The target is an HTH marR-type domain-containing protein.

Target sequence: MTFDKTTSAGYLVNHMARLFAGALRDSVAELGLTPGTFPAMLELWAQDGLTQADLTRRLDIEQATMARTLARMQRDGLILRRPDPDDARRSLIYLTEHGRALHGPATDRAQQVNRRALAQLSPEERRAFINTAQRVIDALRPS

Starting nanobody, numbered sequentially like the target: DVQLVESGGGLVQPGGSLRLSCAASESPFYKYTNAWYRQGPGEQRELVAVIVTTGYTLYADSVKGRFTISRDNAKNMVYLLMSNLRPEDTAVYYCNRNDDSPWGQGTQVTVSS

Structure prediction before any mutation:
């Protein structure tokens, strides 16, 4: 089987991911957010009080990378850490009021990026794109 | 630990203006997100305004259009300009960096005729 990058799913998806990340970076930079911090903020806007391990598992990234991301978010005033009352060896991560207030502006800007990226697709094509991407993500996640 | 000191509060009539100031003892404000909070009698402390390191500002809905947060990097000061004050703005106002720094004593703002 001959490898052809123009029809390789992995090559195309990685290129698309770089372009999405660049567009998102430009769109949310003013808010003090980055493509690195935005996924963790999305998880915390949905559910506060998660541990680092919870976030690592949800986002499929390494513990060391998550630790650096959380340290930056704390320095930027987006999160606070509190000792877990049930296990003093770990911390629960909470949004600050500032971090909570960014939910609307940040998701509006991310939606604008998505609308631009998918503008040439019909509504049917957009649904198919999203559904197919989710199935591929599920297939690649460790069991 | 940094000490943050609020000042500029006072008694003012409705419709009046005040400018609150926040000074830091040893730490430059521009490296941090800075915020103003307030706490009325018997109430929980609530966020009023934020200035992000980039200069982006956020305001509580109750103060939008009336209050302005700003930062003067040369003087290492953060300000809250309060205009068109209302009795419901009466509170102790605090500045904070949202980084677990201790709260200061705050500065009292009283809006009354």
């Amino acid at each position: 089987m001959t490898f052809d990058k123009t029809t390789s799913a992995g090559y195309l998806v990685n290129h698309m991911a770089r372009l999405f990340a660049g567009a998102l970076r430009d769109s949310v930079a003013e808010l003090g957010l980055t493509p690195g911090t935005f996924p963790a903020m999305l998880e915390l806007w949905a559910q506060d009080g998660l541990t680092q391990a919870d976030l690592t598992r949800r986002l499929d990234i390494e513990q060391a990378t998550m630790a650096r991301t959380l340290a930056r978010m704390q320095r930027d005033g987006l999160i606070l850490r509190r000792p877990d009352p049930d296990d003093a060896r770990r911390s629960l991560i909470y949004l600050t009021e500032h971090g909570r207030a960014l939910h609307g502006p940040a998701t509006d800007r991310a939606q604008q990026v998505n609308r631009r990226a998918l503008a040439q697709l019909s509504p049917e094509e957009r649904r198919a794109f999203i559904n197919t991407a989710q199935r591929v993500i599920d297939a690649l996640r460790p069991s | 630990d940094v000490q943050l000191v609020e000042s500029g509060g006072g008694l003012v009539q409705p419709g009046g203006s005040l400018r609150l100031s926040c000074a830091a003892s040893e730490s430059p404000f521009y490296k941090y997100t800075n915020a103003w909070y307030r706490q009325g009698p018997g109430e929980q402390r609530e966020l009023v305004a934020v200035i992000v390191t980039t200069g982006y500002t956020l305001y509580a809905d109750s103060v939008k259009g009336r209050f302005t947060i700003s930062r003067d990097n040369a003087k290492n000061m953060v300000y809250l300009l309060m205009s068109n004050l209302r009795p419901e703005d009466t509170a102790v106002y605090y500045c904070n960096r949202n980084d677990d720094s201790p709260w200061g004593q705050g500065t009292q703002v009283t809006v009354s005729s």

Every structure and outcome here comes from computer modeling, and none has been measured.

## Round 1: V52I

The modeled complex suggests that V52I, compared with the starting design, leaves binding about the same. The binder's V52 sits in CDR2 and only grazes the target's L31, G32 and H98. Isoleucine adds a methyl group, but the model cannot place this variant with confidence, so we cannot say what the larger side chain reaches. The starting sequence remains our working design.

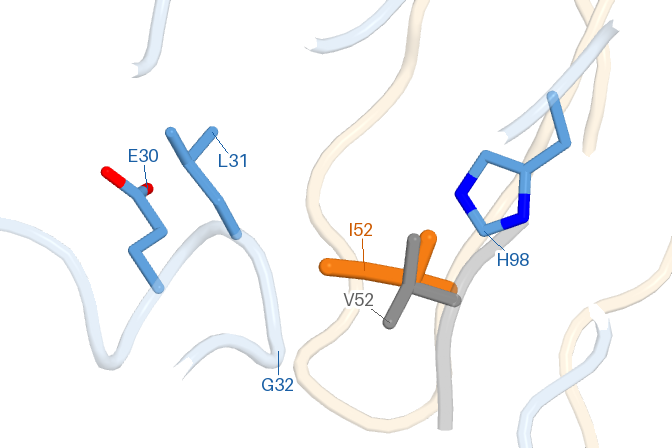
V52I beside the target's E30, L31, G32 and H98, with the old side chain in gray, the new one in orange and target residues in blue. In every panel, a dashed line is a polar contact in that particular model; the text counts only contacts that most of the models share.

## Round 2: T53W

Were the binder to take on T53W, the predicted result would be an improvement in binding. Threonine at this CDR2 position has no consistent contact with the target, whereas tryptophan rests against the target's G32. Glycine has no side chain, so it leaves backbone exposed for a flat ring to cover, and that plausibly explains the gain. T53W joins the working design.

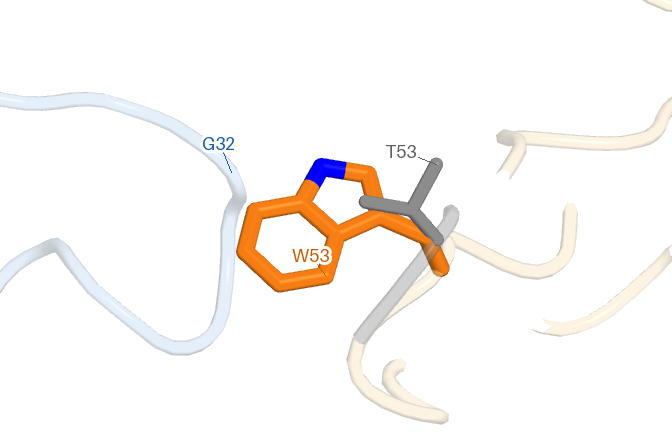
T53W with the target's G32.

## Round 3: T54H/Y56H

Given T54H/Y56H, the variant is expected to fall far short of the working design in binding the target. Both positions are in CDR2. The binder's T54 lies against the target's E30 and hydrogen-bonds to its backbone, while Y56 covers the target's E30 and L31. With the histidines, no reliable pose emerges. Histidine may be too bulky to copy threonine's hydrogen bond, or too small and polar to replace tyrosine, but we cannot separate the two effects. Neither edit is kept.

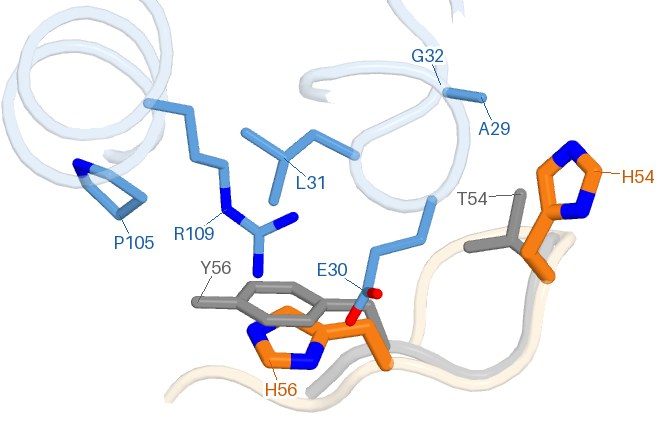
T54H/Y56H laid onto the earlier design's pose, with the target's A29, E30, L31, G32, P105 and R109.

## Round 4: F29I/V52I/D99P

The predicted binding outcome for F29I/V52I/D99P, against the working design, is a large gain. Binder position 29, in CDR1, has no regular target contact before or after. In CDR2, V52 only skimmed the surface, and I52 now settles against the target's L31. In CDR3, D99 brushed the target's Q74 and R75, whereas P99 nestles against its L80 and T96. Next door, the binder's N98 gains a hydrogen bond to the backbone of the target's Q74, and the binder's D100 loses one to Q74.

Proline offers a nonpolar ring and restricts the backbone, so it may both fit this patch and steady the loop. Still, no single edit can claim the credit, and V52I alone made little difference on the starting design. All three are carried forward.

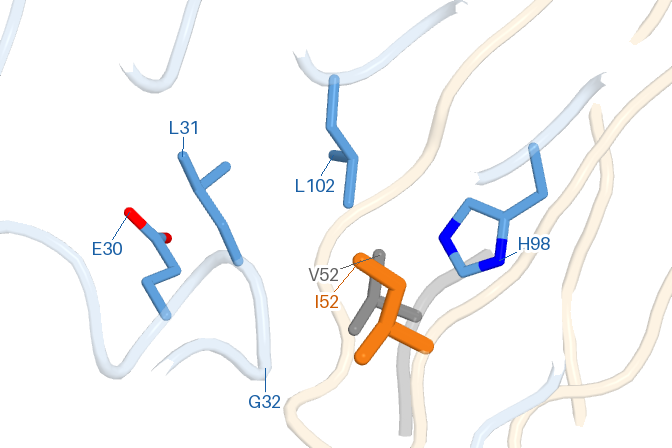
V52I with the target's E30, L31, G32, H98 and L102.

## Round 5: Y56E

Computationally, the binder carrying Y56E binds far less favorably than the working design. The tyrosine was lying across the target's E30 and L31, and the glutamate variant cannot be positioned with any certainty. We remove an aromatic surface and put a negative charge where the neighbors were another glutamate and a leucine, which probably suits neither. Y56 stays.

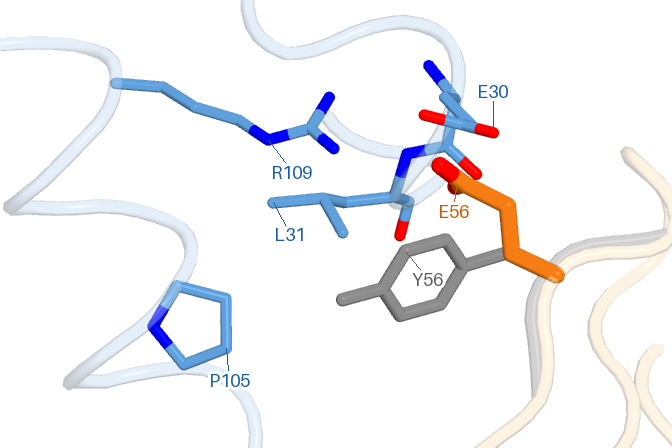
Y56E laid onto the earlier design's pose, with the target's E30, L31, P105 and R109.

## Round 6: Y56R

The thing to know about Y56R is that it is predicted to weaken the interaction greatly, relative to the working design. Arginine could in principle pair with the target's E30, yet the model finds no convincing arrangement to replace tyrosine's contacts with E30 and L31. Since both charges fare badly, this spot seems to depend on nonpolar packing more than on charge pairing. We keep the tyrosine.

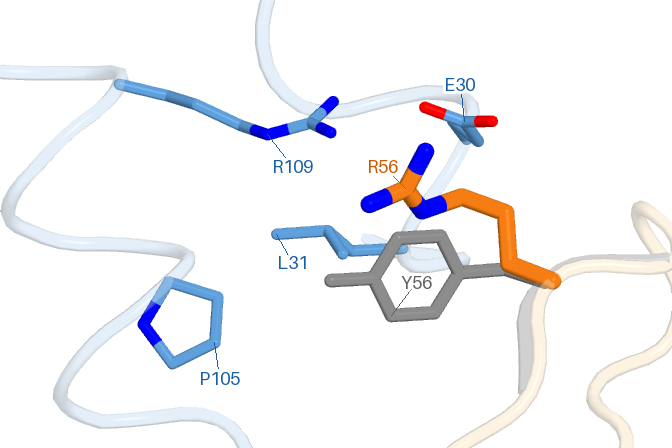
Y56R superimposed on the earlier design's pose, with the target's E30, L31, P105 and R109.

## Round 7: P99Q

The modeled complex suggests that P99Q, versus the working design, loosens binding. Proline in CDR3 was touching the target's L80 and T96. Glutamine retains T96, reaches E97 and hydrogen-bonds to the E97 backbone, but it gives up L80. The binder's N98 also loses its hydrogen bond to the backbone of the target's Q74. The new polar contact apparently does not repay the lost packing and, perhaps, the lost loop rigidity. P99 remains.

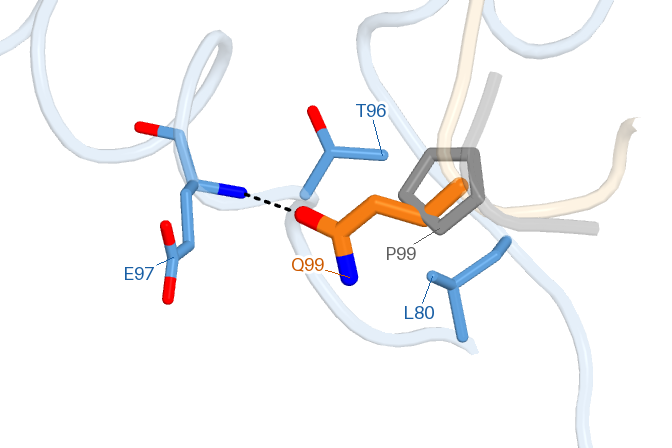
P99Q with the target's L80, T96 and E97.

## Round 8: Y56V

Swap Y56V into the working design, and the expected result is a loss of binding. Valine still meets the target's E30 but no longer reaches L31. The drop is milder than with glutamate or arginine, which suggests that a small nonpolar side chain does part of the job, while tyrosine is large enough to span both residues. The edit is dropped.

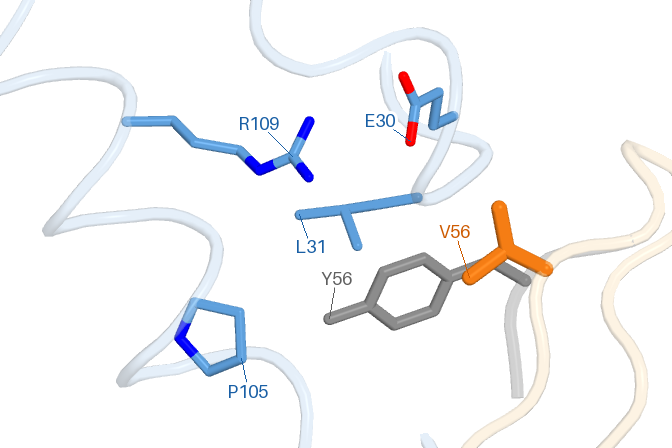
Y56V with the target's E30, L31, P105 and R109.

## Round 9: T33S/N98H

Given T33S/N98H, the variant is expected to surpass the working design in binding. In CDR1, T33 leaned on the target's H98, and the smaller serine makes only glancing contact with that residue and the target's D76. In CDR3, the binder's N98 touched the target's G77 and hydrogen-bonded to the backbones of Q74 and I79. The new histidine keeps the I79 bond, loses the Q74 bond, and fits against Q74, G77 and L80.

A ring that can both hydrogen-bond and cover more surface is a reasonable explanation, but the edits arrive together, so the credit is uncertain. Both enter the working design.

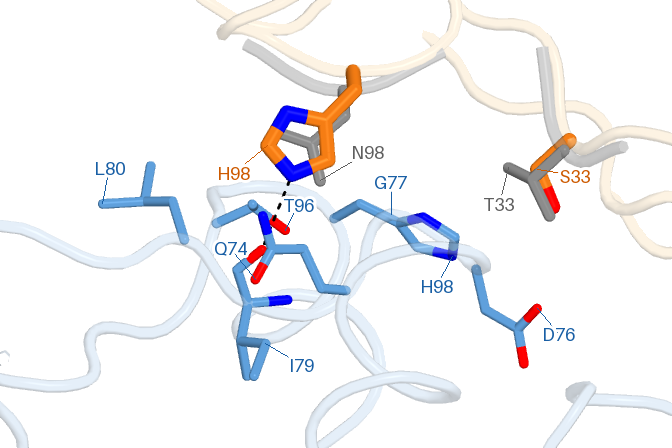
T33S/N98H with the target's Q74, D76, G77, I79, L80, T96 and H98.

## Round 10: L58E/D100N

For L58E/D100N, the computed binding outcome against the working design is a large loss. The binder's L58, in CDR2, sits against the target's L102, and D100, in CDR3, forms a salt bridge with the target's R82. The variant has no trustworthy pose. One edit puts a charge into a leucine-to-leucine contact and the other removes the charge from an ion pair, so either could be responsible. We keep neither.

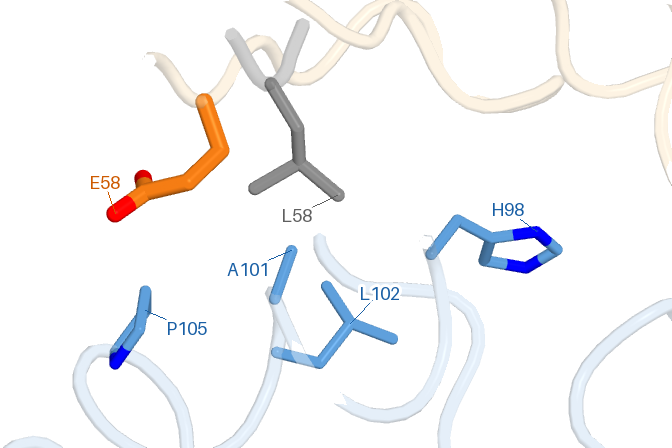
L58E with the target's H98, A101, L102 and P105.

## Round 11: Y56R/D100N

In the model, the binder carrying Y56R/D100N binds much less favorably than the working design. It gives up both the tyrosine on the target's E30 and L31 and the aspartate paired with the target's R82, and its placement is uncertain. Y56R was already very costly alone, so this round says little about D100N. The working design is unchanged.

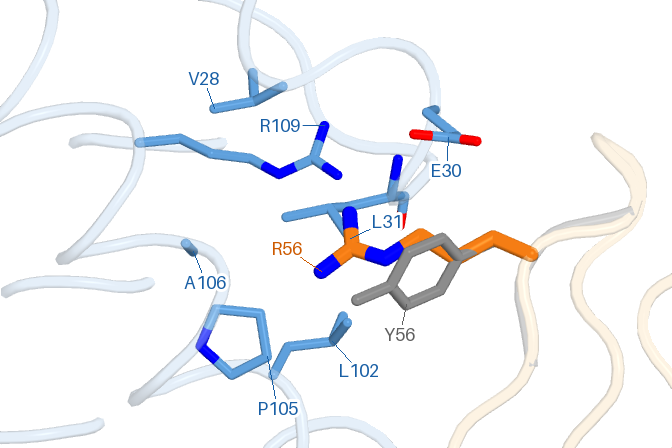
Y56R laid onto the earlier design's pose, with target residues including E30, L31, L102, P105 and R109.

## Round 12: Y30E

What to know about Y30E is that it is predicted to leave the interaction about where the working design has it. Neither tyrosine nor glutamate at this CDR1 position keeps in contact with the target. The same substitution was severe at binder position 56, so its cost seems to depend on what the side chain faces. The edit is not adopted.

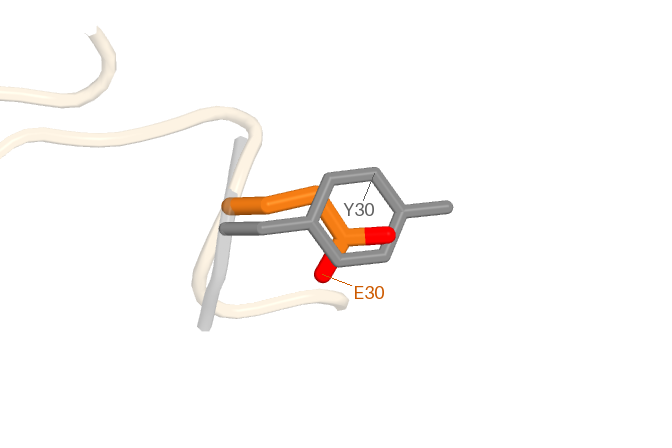
Y30E on the binder, with no target residue close enough to be drawn.

## Round 13: D100N

The modeled complex suggests that D100N makes binding much looser than in the working design. Asparagine is nearly the shape of aspartate but has no charge. The salt bridge to the target's R82 disappears, leaving only faint contact with its Q74, L80 and R81. The binder's H98 also loses its hydrogen bond to the backbone of the target's I79 and its contact with L80.

We can infer that the salt bridge helps hold the neighboring part of CDR3 in place. This edit alone could also account for the large losses in rounds 10 and 11. D100 stays.

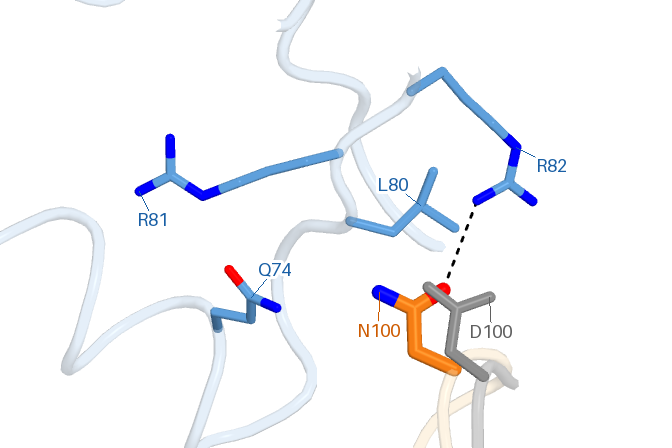
D100N with the target's Q74, L80, R81 and R82.

## Round 14: I29V/K31S

Were the working design to take on I29V/K31S, we would expect essentially no change in binding. Both edits shorten CDR1 side chains, and the second removes a positive charge. Neither position has a lasting target contact before or after, which fits the flat result. We leave both edits behind.

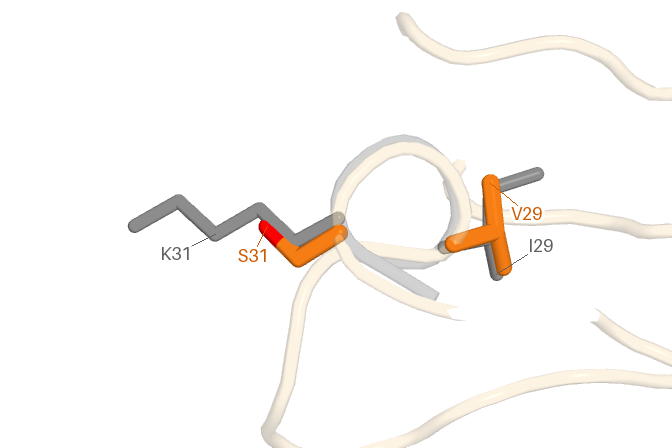
I29V/K31S on the binder, with no target residue near enough to be drawn.

## Round 15: Y56M/L58I/D100S

With Y56M/L58I/D100S, the variant is predicted to bind far more weakly than the working design. The edits replace the binder's partners for the target's E30 and L31, for L102 and for R82, and the model settles on no dependable pose. Serine, like asparagine, cannot form the salt bridge, which may be explanation enough. We therefore cannot judge methionine or isoleucine separately, and none of the edits is kept.

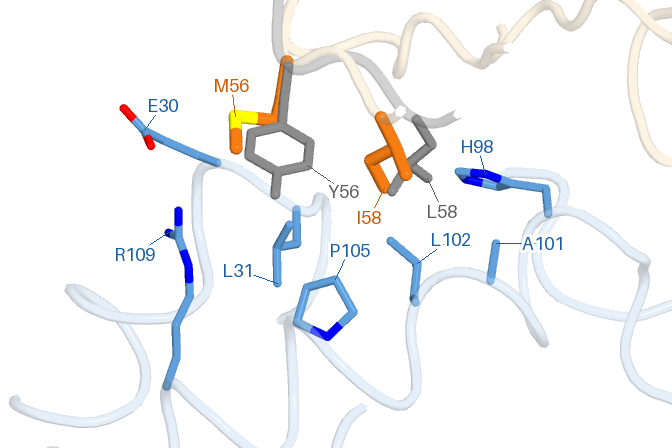
Y56M/L58I with target residues including E30, L31, A101 and L102.

## Round 16: Y30E/K31S

The modeled binding outcome for Y30E/K31S, next to the working design, is a wash. Binder position 30 again has no persistent target contact. K31 has none either, and S31 merely grazes the target's R75. Making this stretch of CDR1 more negative seems to matter little, and the working design stands.

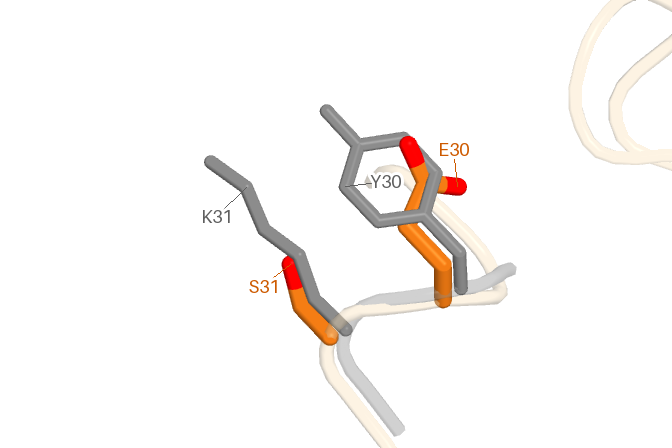
Y30E/K31S on the binder, with no target residue close enough to be drawn.

## What this target wants

The best design overall comes from round 9 and carries F29I/T33S/V52I/T53W/N98H/D99P. It is predicted to bind far better than the start, with a confidently modeled interface.

Final sequence: DVQLVESGGGLVQPGGSLRLSCAASESPIYKYSNAWYRQGPGEQRELVAVIIWTGYTLYADSVKGRFTISRDNAKNMVYLLMSNLRPEDTAVYYCNRHPDSPWGQGTQVTVSS

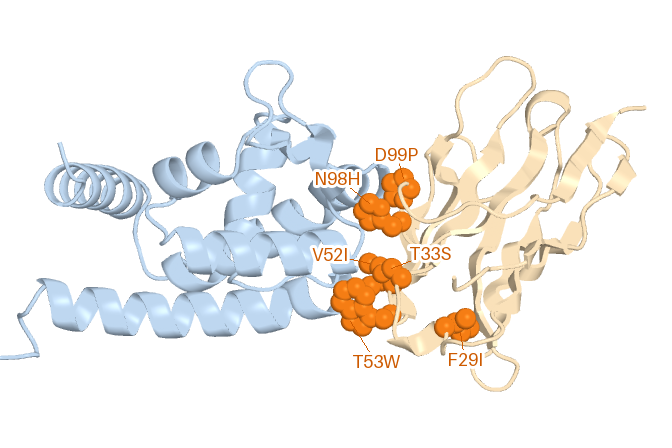
The whole final complex, with the target in pale blue, the binder in pale orange and the side chains that differ from the start as orange spheres.

In CDR2, the predictions favor broad, uncharged packing. That means tyrosine at 56 across the target's E30 and L31, and tryptophan at 53 over its G32 and, in the final model, D76. The binder's I52 meets the target's L31, T54 hydrogen-bonds to the E30 backbone, and L58 meets L102, though their separate contributions are less certain. The binder's V50 rests on the target's H98, and framework L47 makes packing and backbone hydrogen-bond contacts with the target's E97. Neither was varied.

In CDR3, the predictions favor a negative charge at 100 for the target's R82, and proline over glutamine at 99, beside the target's T96. Histidine at 98, introduced together with S33, covers the target's Q74, G77 and L80 while bonding to the I79 backbone.

The edits to avoid, by these predictions, are charging or shrinking binder position 56, neutralizing position 100, and trading the proline's packing for a flexible polar contact. Binder positions 29 to 31 tolerate the edits tried from the later designs, but show no expected binding gain from them.